# Design review: a nanobody against a CarD-like domain from Slackia

This site asks a binder to pair with acidic and polar side chains while covering the leucines between them, on a largely helical surface flanked by loops. The target is a CarD-like/TRCF RNAP-interacting domain-containing protein from Slackia, possibly a single domain of it. All structures and outcomes here are computed predictions, not measurements.

Target: MFHQFDKVVYANYGACTITETDAHVSFGGGSEKTYYVLSPSSKRGGTVYVPVDHEDLMTPVINRTEALSLIESIDLIATDDFNDANSKTVEEHFKSRLRQCDCATAICVLKTMRERITEQKRKKRLPSSMYTRLFDQANHRVLSELSAALEIEEDEVVQFIVAHNRDANA

Starting nanobody: QVQLVESGGGLVQAGGSLRLSCAASGSTSSILRMGWYRQAPGKERELVAAIAVYVNITYYADSVKGRFTISRDNAKNTVYLQMNSLKPEDTAVYYCAARSGSYGFRYWGQGTQVTVSS

A model of the two together, with the target as the first chain:
């Protein structure tokens, strides 16, 4: 059960804040239902309604301590070496992994797509549009969730990670 | 500051098992990640296994996957390395390490010798 002002990850919206837990709304002339009302943190925002009987589709944003532990552990997350001759099979595999995933899984996909794009560039090939889309999807999820957990702007997250990890060897 | 104390090393026959322990003391609430490194004579220190404290992430080097298990007891601020099916190649000094703070300061134990005889 979620409460007002809880932060959650939902669908393709990334991190959201719950603004209402018991909105009573009738859509399409049907019976009144009860909804969570979500406000996505990203600029792509809007208002999102989630039926209360679908709350299992929302995942709590990690707290600050969990975010710091995750940032310290990014290097420990293995890439996913799944591959197939059929690019649609590859795309569905990684889309499936990003569906209702935790932040660590999103980082796994992010690192995997970065690695594959870098290899294509090393071979003087244009980056795959499929890898680039998956990278962008994983990146959006990771940045919005870390932004929410650390209470900083999304465009500050990368520099926060760099600064946080800079003195690990000092 | 954080102090780390390893125990459980020793001499064991190939195929045998050992369990290493690393007890952390001091400012332990700041620890975000713990791990085990090893260094054999003439070789560089390598990461063997690691565990994040507040998120579900574990790591194993390819050379130890399936044989070694890292685990953690939060109540005791202790991390363990269960080493099964030991090989002579696992012979090394094993070091506990912890990362803490905003910039990931790293603390090291004194090391414990593990020797696997053929």
């Amino acid at each position: 059960m979620f409460h007002q002002f809880d932060k959650v990850v939902y669908a393709n919206y990334g991190a959201c804040t719950i603004t209402e837990t018991d909105a009573h709304v009738s859509f399409g002339g049907g019976s009144e239902k009860t909804y969570y009302v979500l406000s996505p943190s990203s600029k792509r925002g809007g208002t999102v309604y989630v039926p209360v009987d679908h709350e299992d589709l929302m995942t709590p944003v990690i707290n600050r301590t969990e975010a710091l532990s995750l940032i310290e552990s990014i290097d420990l997350i293995a890439t996913d070496d799944f591959n197939d001759a059929n690019s649609k099979t590859v795309e569905e595999h990684f889309k499936s992994r990003l569906r209702q995933c935790d932040c660590a899984t999103a980082i796994c996909v992010l690192k995997t797509m970065r690695e594959r794009i870098t290899e294509q560039k090393r071979k003087k090939r244009l980056p795959s549009s499929m890898y680039t889309r998956l990278f962008d999807q994983a990146n959006h999820r990771v940045l919005s969730e870390l932004s929410a957990a650390l209470e900083i702007e999304e465009d500050e997250v990368v520099q926060f990670i760099v600064a946080h990890n800079r003195d690990a060897n000092a | 500051q954080v102090q780390l104390v390893e125990s459980g090393g020793g001499l064991v026959q190939a195929g045998g098992s050992l369990r290493l322990s690393c007890a952390a003391s001091g400012s332990t609430s700041s620890i975000l990640r713990m791990g085990w490194y090893r260094q054999a004579p003439g070789k560089e220190r390598e990461l063997v296994a690691a565990i994040a404290v507040y998120v579900n992430i574990t790591y194993y080097a390819d050379s130890v996957k399936g044989r070694f298990t890292i685990s953690r007891d939060n109540a005791k601020n202790t991390v363990y390395l269960q080493m099964n099916s030991l090989k002579p190649e696992d012979t090394a000094v094993y070091y506990c390490a912890a990362r803490s703070g905003s910039y990931g300061f790293r603390y090291w134990g004194q090391g414990t010798q593990v020797t696997v005889s053929s």

Numbering runs sequentially along each chain, with no antibody scheme. Mutations are always in the binder, and each design is built on and compared with the incumbent, the best so far.

At the start, the binder's L32 and R33 (CDR1), A50, Y54, V55, I57 and Y59 (CDR2), and R99 (CDR3) meet the target between T65 and I77. Binder I57 also reaches target A104.

## 1. R33K and V55R

If the binder takes on R33K and V55R, its engagement will likely be severely impaired. R33 forms a salt bridge with target D75, hydrogen-bonds to the E72 backbone and rests on L76, while V55 lies against E66, S69 and L70. The variant has no reliable pose. Lysine may not reproduce arginine's bonding geometry, or arginine may crowd the valine's site.

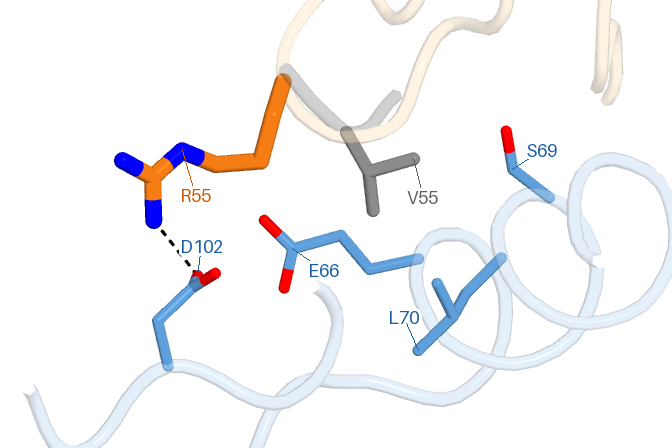
V55R near target E66, S69 and L70, with the old side chain gray, the new one orange and target residues blue. Only one of the repeated predictions is pictured each time, with dashes for its possible hydrogen bonds; the text goes by what most predictions agree on, which may be fewer bonds.

## 2. Y54L and Y59N

Under Y54L and Y59N, predicted affinity goes down sharply. Y54 covers target T65, E66 and S69, with a backbone hydrogen bond to S69, and Y59 covers L76. Losing both CDR2 rings plausibly removes too much surface, though the new pose is too uncertain to interpret.

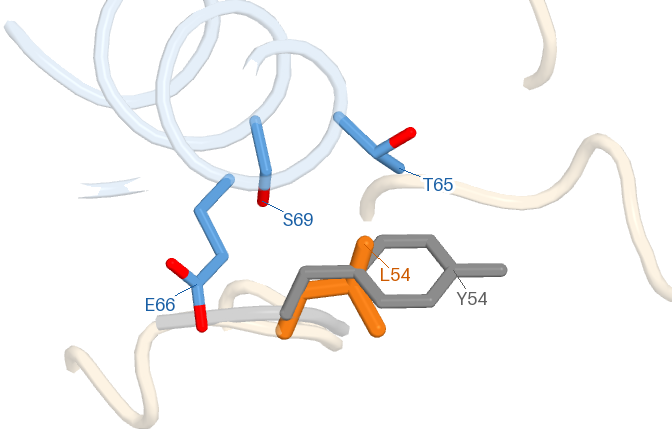
Y54L near target T65, E66 and S69.

## 3. R33H and G101S

R33H with G101S seems to hurt predicted binding badly. Histidine is shorter than arginine and mostly neutral, a poor substitute opposite target D75. G101, in CDR3, only grazes target E72 and H164. Again no dependable pose emerges, and suspicion falls on position 33, although neither mutation is isolated.

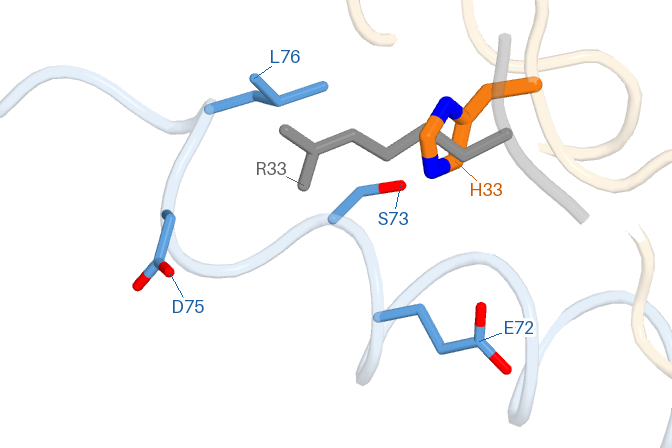
R33H near target E72, S73, D75 and L76.

## 4. T58I and R106V

With T58I and R106V, the predicted direction for binding is upward. T58 (CDR2) brushes target L76, and R106 (CDR3) brushes A168 and N169, but neither replacement makes steady contact. Binder R99 trades its hydrogen bond to the E72 backbone for packing against that residue. These contacts do not explain the gain. Both mutations enter the incumbent.

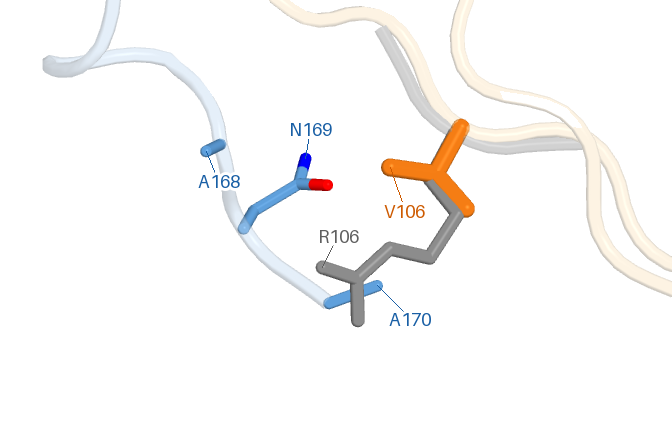
R106V near target A168, N169 and A170.

## 5. R99L and Y103G

The computed outcome of R99L and Y103G is a loss of engagement. R99 packs against target E72 and pairs with its charge, whereas leucine only skims E72 and A168. In CDR3, Y103's light contact with target H164, D167 and A168 shrinks to D167 alone. The arginine, with more contact to lose, is the likelier cause.

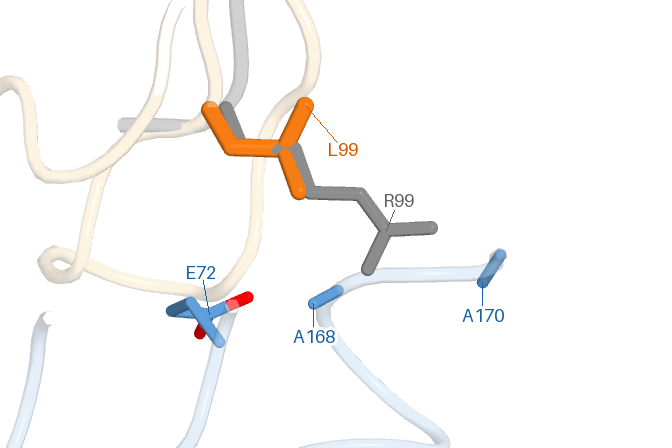
R99L near target E72, A168 and A170.

## 6. L32T and V106Q

In the presence of L32T and V106Q, modelled binding appears greatly diminished. L32 packs against target L68, S69 and E72. Threonine keeps the backbone bond to S69 and hydrogen-bonds to E72, but leaves L68. Q106 grazes target A168. Binder R99 loses its salt bridge, and new hydrogen bonds from R99 and G104 to the target backbone apparently fail to compensate.

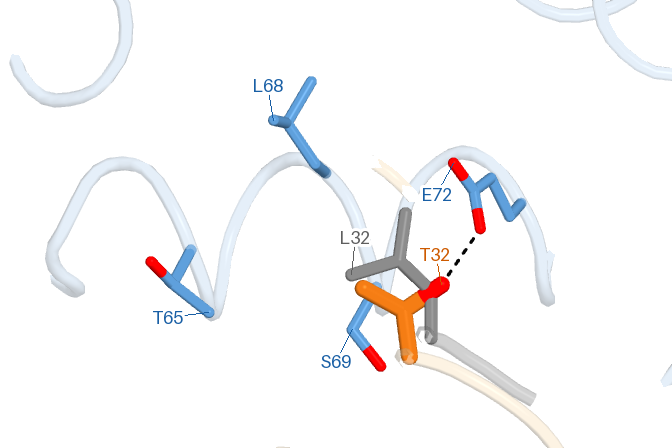
L32T near target T65, L68, S69 and E72.

## 7. L32K and A52R

L32K and A52R will likely impair engagement severely. Lysine puts a charge where leucine meets target L68, and arginine replaces a small CDR2 residue lying just off target S69 and S73. Crowding against the helix is plausible, but there is no trustworthy pose to confirm it.

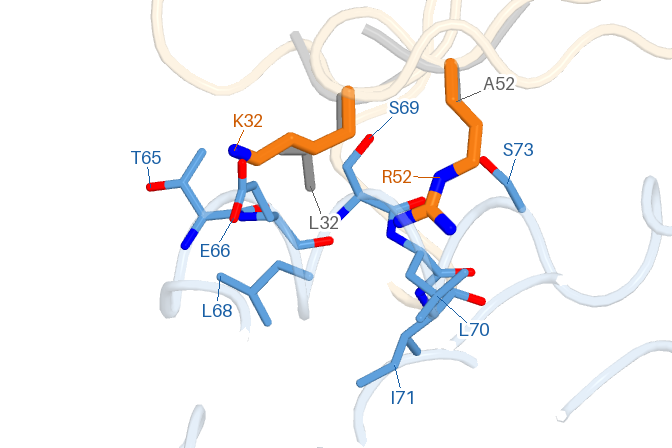
L32K and A52R laid onto the earlier design's pose, near target L68, S69 and S73.

## 8. R99T and Y103W

Under R99T and Y103W, predicted affinity goes down. Tryptophan improves on tyrosine's glancing contact, packing against target H164 and D167 with a backbone hydrogen bond to A168. Threonine, however, is short and uncharged and hardly reaches target E72. Losing R99 probably outweighs the added surface.

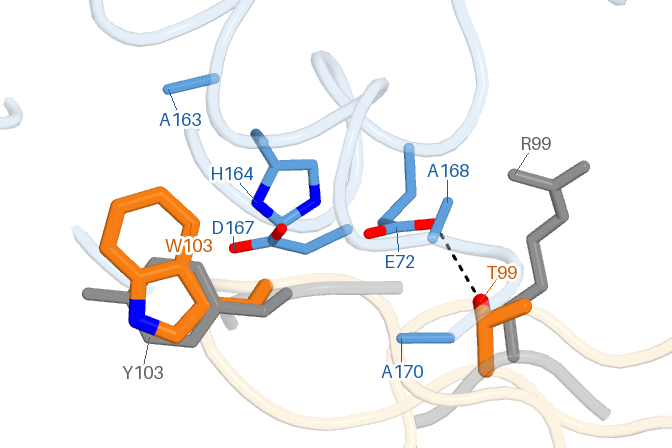
Y103W and R99T near target E72, H164, D167 and A168.

## 9. L32Q and Y54R

L32Q with Y54R seems to hurt modelled binding considerably. Glutamine keeps target S69 and E72 but loses L68 and the backbone bond. Arginine retains only T65, despite the acidic E66 nearby. Binder I57 also leaves target S73 and R99 leaves E72, suggesting that the whole interface loosens.

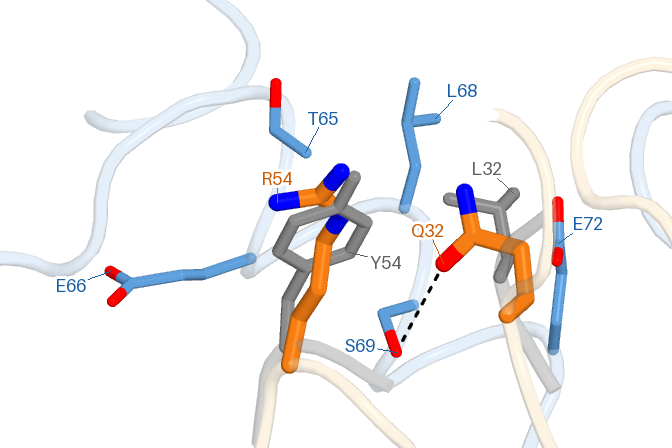
L32Q and Y54R near target T65, E66, L68, S69 and E72.

## 10. I57V and F105L

For I57V and F105L, predicted binding moves upward. Valine keeps isoleucine's contacts with target S73, L76 and I77 but gives up target A104. Position 105, in CDR3, has no steady contact before or after. A smaller branched side chain may sit more easily here, though the contacts leave the gain unexplained. Both mutations join the incumbent.

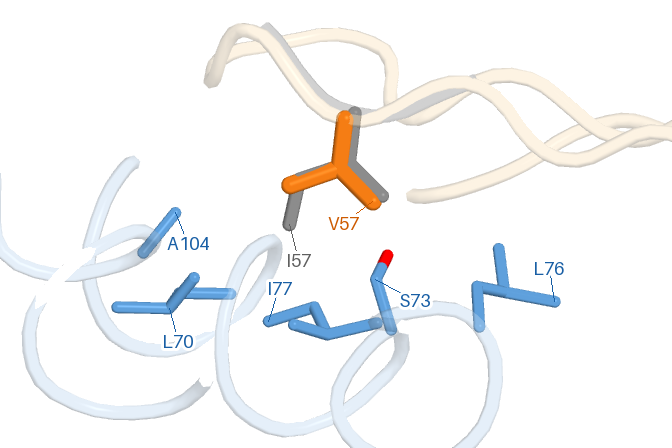
I57V near target S73, L76, I77 and A104.

## 11. Y103S and G104H

The computed outcome of Y103S and G104H is essentially no change. In the current incumbent, Y103 packs against target D167 and makes a backbone hydrogen bond with A168. Serine loses both, while histidine, replacing a glycine that hardly meets the target, takes up D167. The effects may cancel, and the incumbent stays.

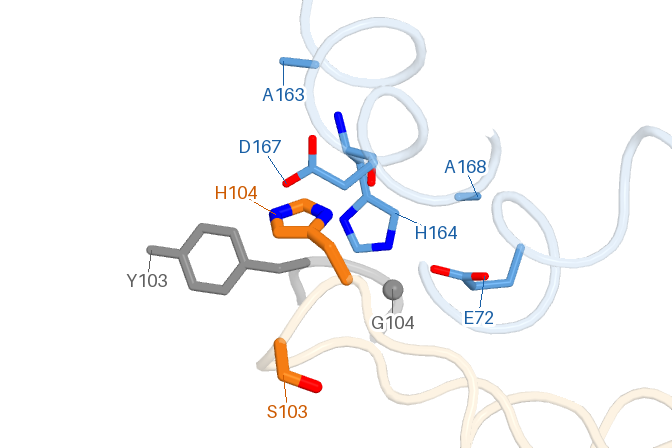
G104H and Y103S near target H164, D167 and A168.

## 12. I31L and S102E

With I31L and S102E present, predicted binding appears unaffected. Position 31 (CDR1) has no steady contact either way, and glutamate at 102 (CDR3) gives up only a faint touch on target H164. Both positions look peripheral, and neither mutation is kept.

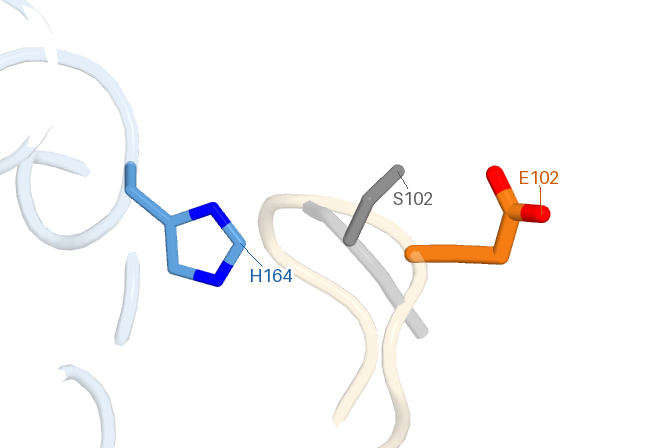
S102E near target H164.

## 13. Y59D and Y103N

If the binder takes on Y59D and Y103N, engagement will likely be much weaker. Aspartate still meets target L76, but sets a charge against a hydrophobic side chain. Asparagine loses target D167 and A168. Since design 11 tolerates losing Y103, albeit with H104 alongside, Y59D is the stronger suspect.

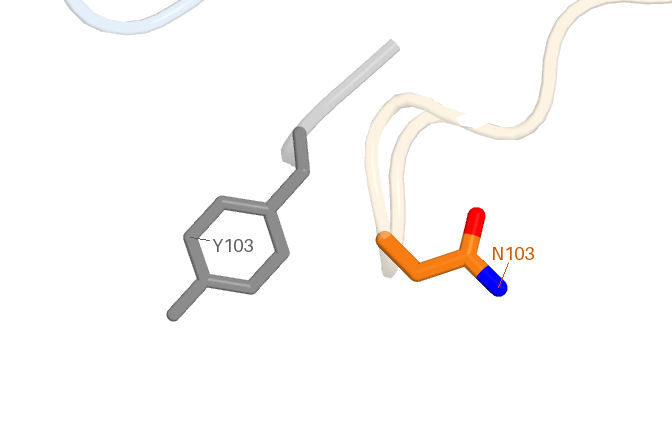
Y103N with the old binder laid onto the new pose, and no target residue close enough to draw.

## 14. L32F and G101W

Under L32F and G101W, predicted affinity falls steeply. Phenylalanine keeps target S69 and E72 but loses L68. Tryptophan now packs against L68, S69 and H164, where glycine only brushes H164. The two large rings may compete for space that leucine fills well alone.

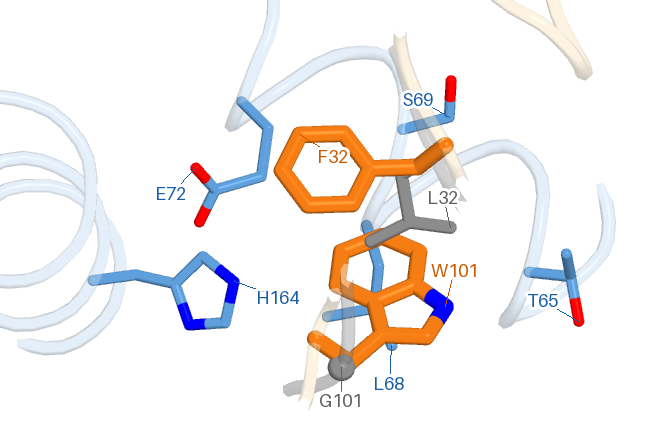
L32F and G101W near target L68, S69, E72 and H164.

## 15. Y54Q and G101V

Y54Q with G101V seems to hurt predicted binding. Glutamine holds target T65 and E66 but loses both the packing and the backbone bond at S69. Valine adds only a light touch on target L68. Tyrosine's ring may help seat CDR2 on the helix, though losing the flexible glycine could also contribute.

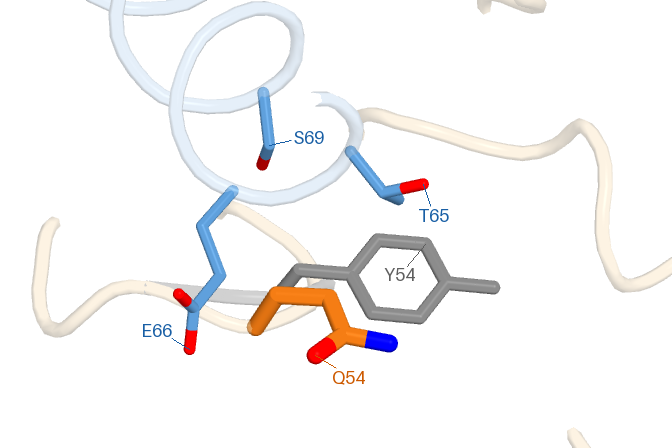
Y54Q near target T65, E66 and S69.

## 16. V53L and Y103P

With V53L and Y103P, the modelled trend in binding is upward. Position 53 (CDR2) just grazes target S69 before and after. Proline packs against target H164 instead of D167 and A168. Binder R99 loses its E72 salt bridge but hydrogen-bonds to N165, and V106 now packs against A168. Proline may stiffen CDR3 in a useful shape, although its effect is not isolated. Both mutations enter the incumbent.

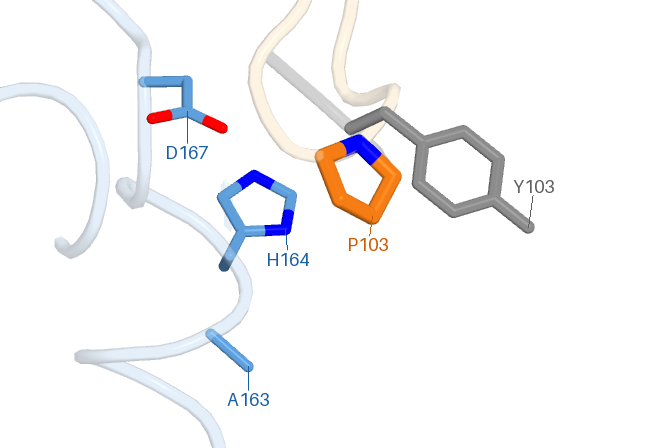
Y103P near target A163, H164 and D167.

## 17. L32K and G104E

The computed outcome of L32K and G104E is weaker engagement. Lysine preserves leucine's contacts and adds target T65, so A52R may account for much of the loss in design 7. Glutamate gains target A168, but forfeits glycine's backbone bond with H164 and brings a like charge close to E72. Binder P103 and V106 lose their packing on H164 and A168. Repulsion may be displacing CDR3.

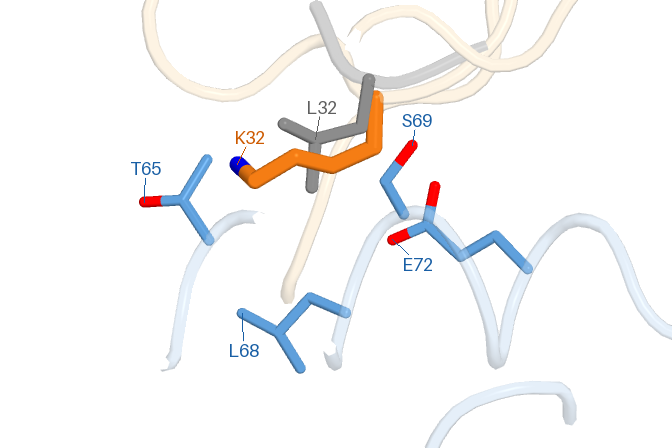
L32K near target T65, L68, S69 and E72.

## What this target wants

The overall best is design 16, which carries V53L, I57V, T58I, Y103P, F105L and R106V. It has a confidently modelled interface and is predicted to bind far better than the start.

Final nanobody: QVQLVESGGGLVQAGGSLRLSCAASGSTSSILRMGWYRQAPGKERELVAAIALYVNVIYYADSVKGRFTISRDNAKNTVYLQMNSLKPEDTAVYYCAARSGSPGLVYWGQGTQVTVSS

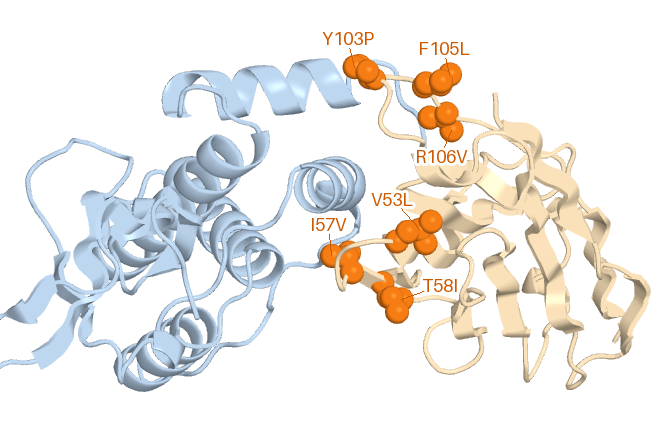
The final complex, with the target pale blue, the binder pale orange and side chains that differ from the start as orange spheres.

Every mutation was tested in a pair, so preferences at single positions remain inferences. Along the main helix, the predictions favor keeping leucine at binder position 32 against target L68, arginine at 33 against D75 and the E72 backbone, and tyrosine at 54 over T65, E66 and S69. They also favor compact hydrophobic residues at 55 and 57, with A50 and Y59 covering target L76.

In CDR3, the predictions favor a long hydrogen-bond donor at 99, where arginine packs against target E72 and bonds to N165 and the H164 backbone; its salt bridge appears dispensable. Binder P103 and G104 hold target H164, while V106 covers A168 and, together with framework Y37, A170.

The predictions argue against a charge facing target L76, an acid near E72, and bulk at binder positions 52 and 101. Added contacts alone do not ensure better predicted binding, and each improvement here leaves L32, R33, Y54, Y59 and R99 in place.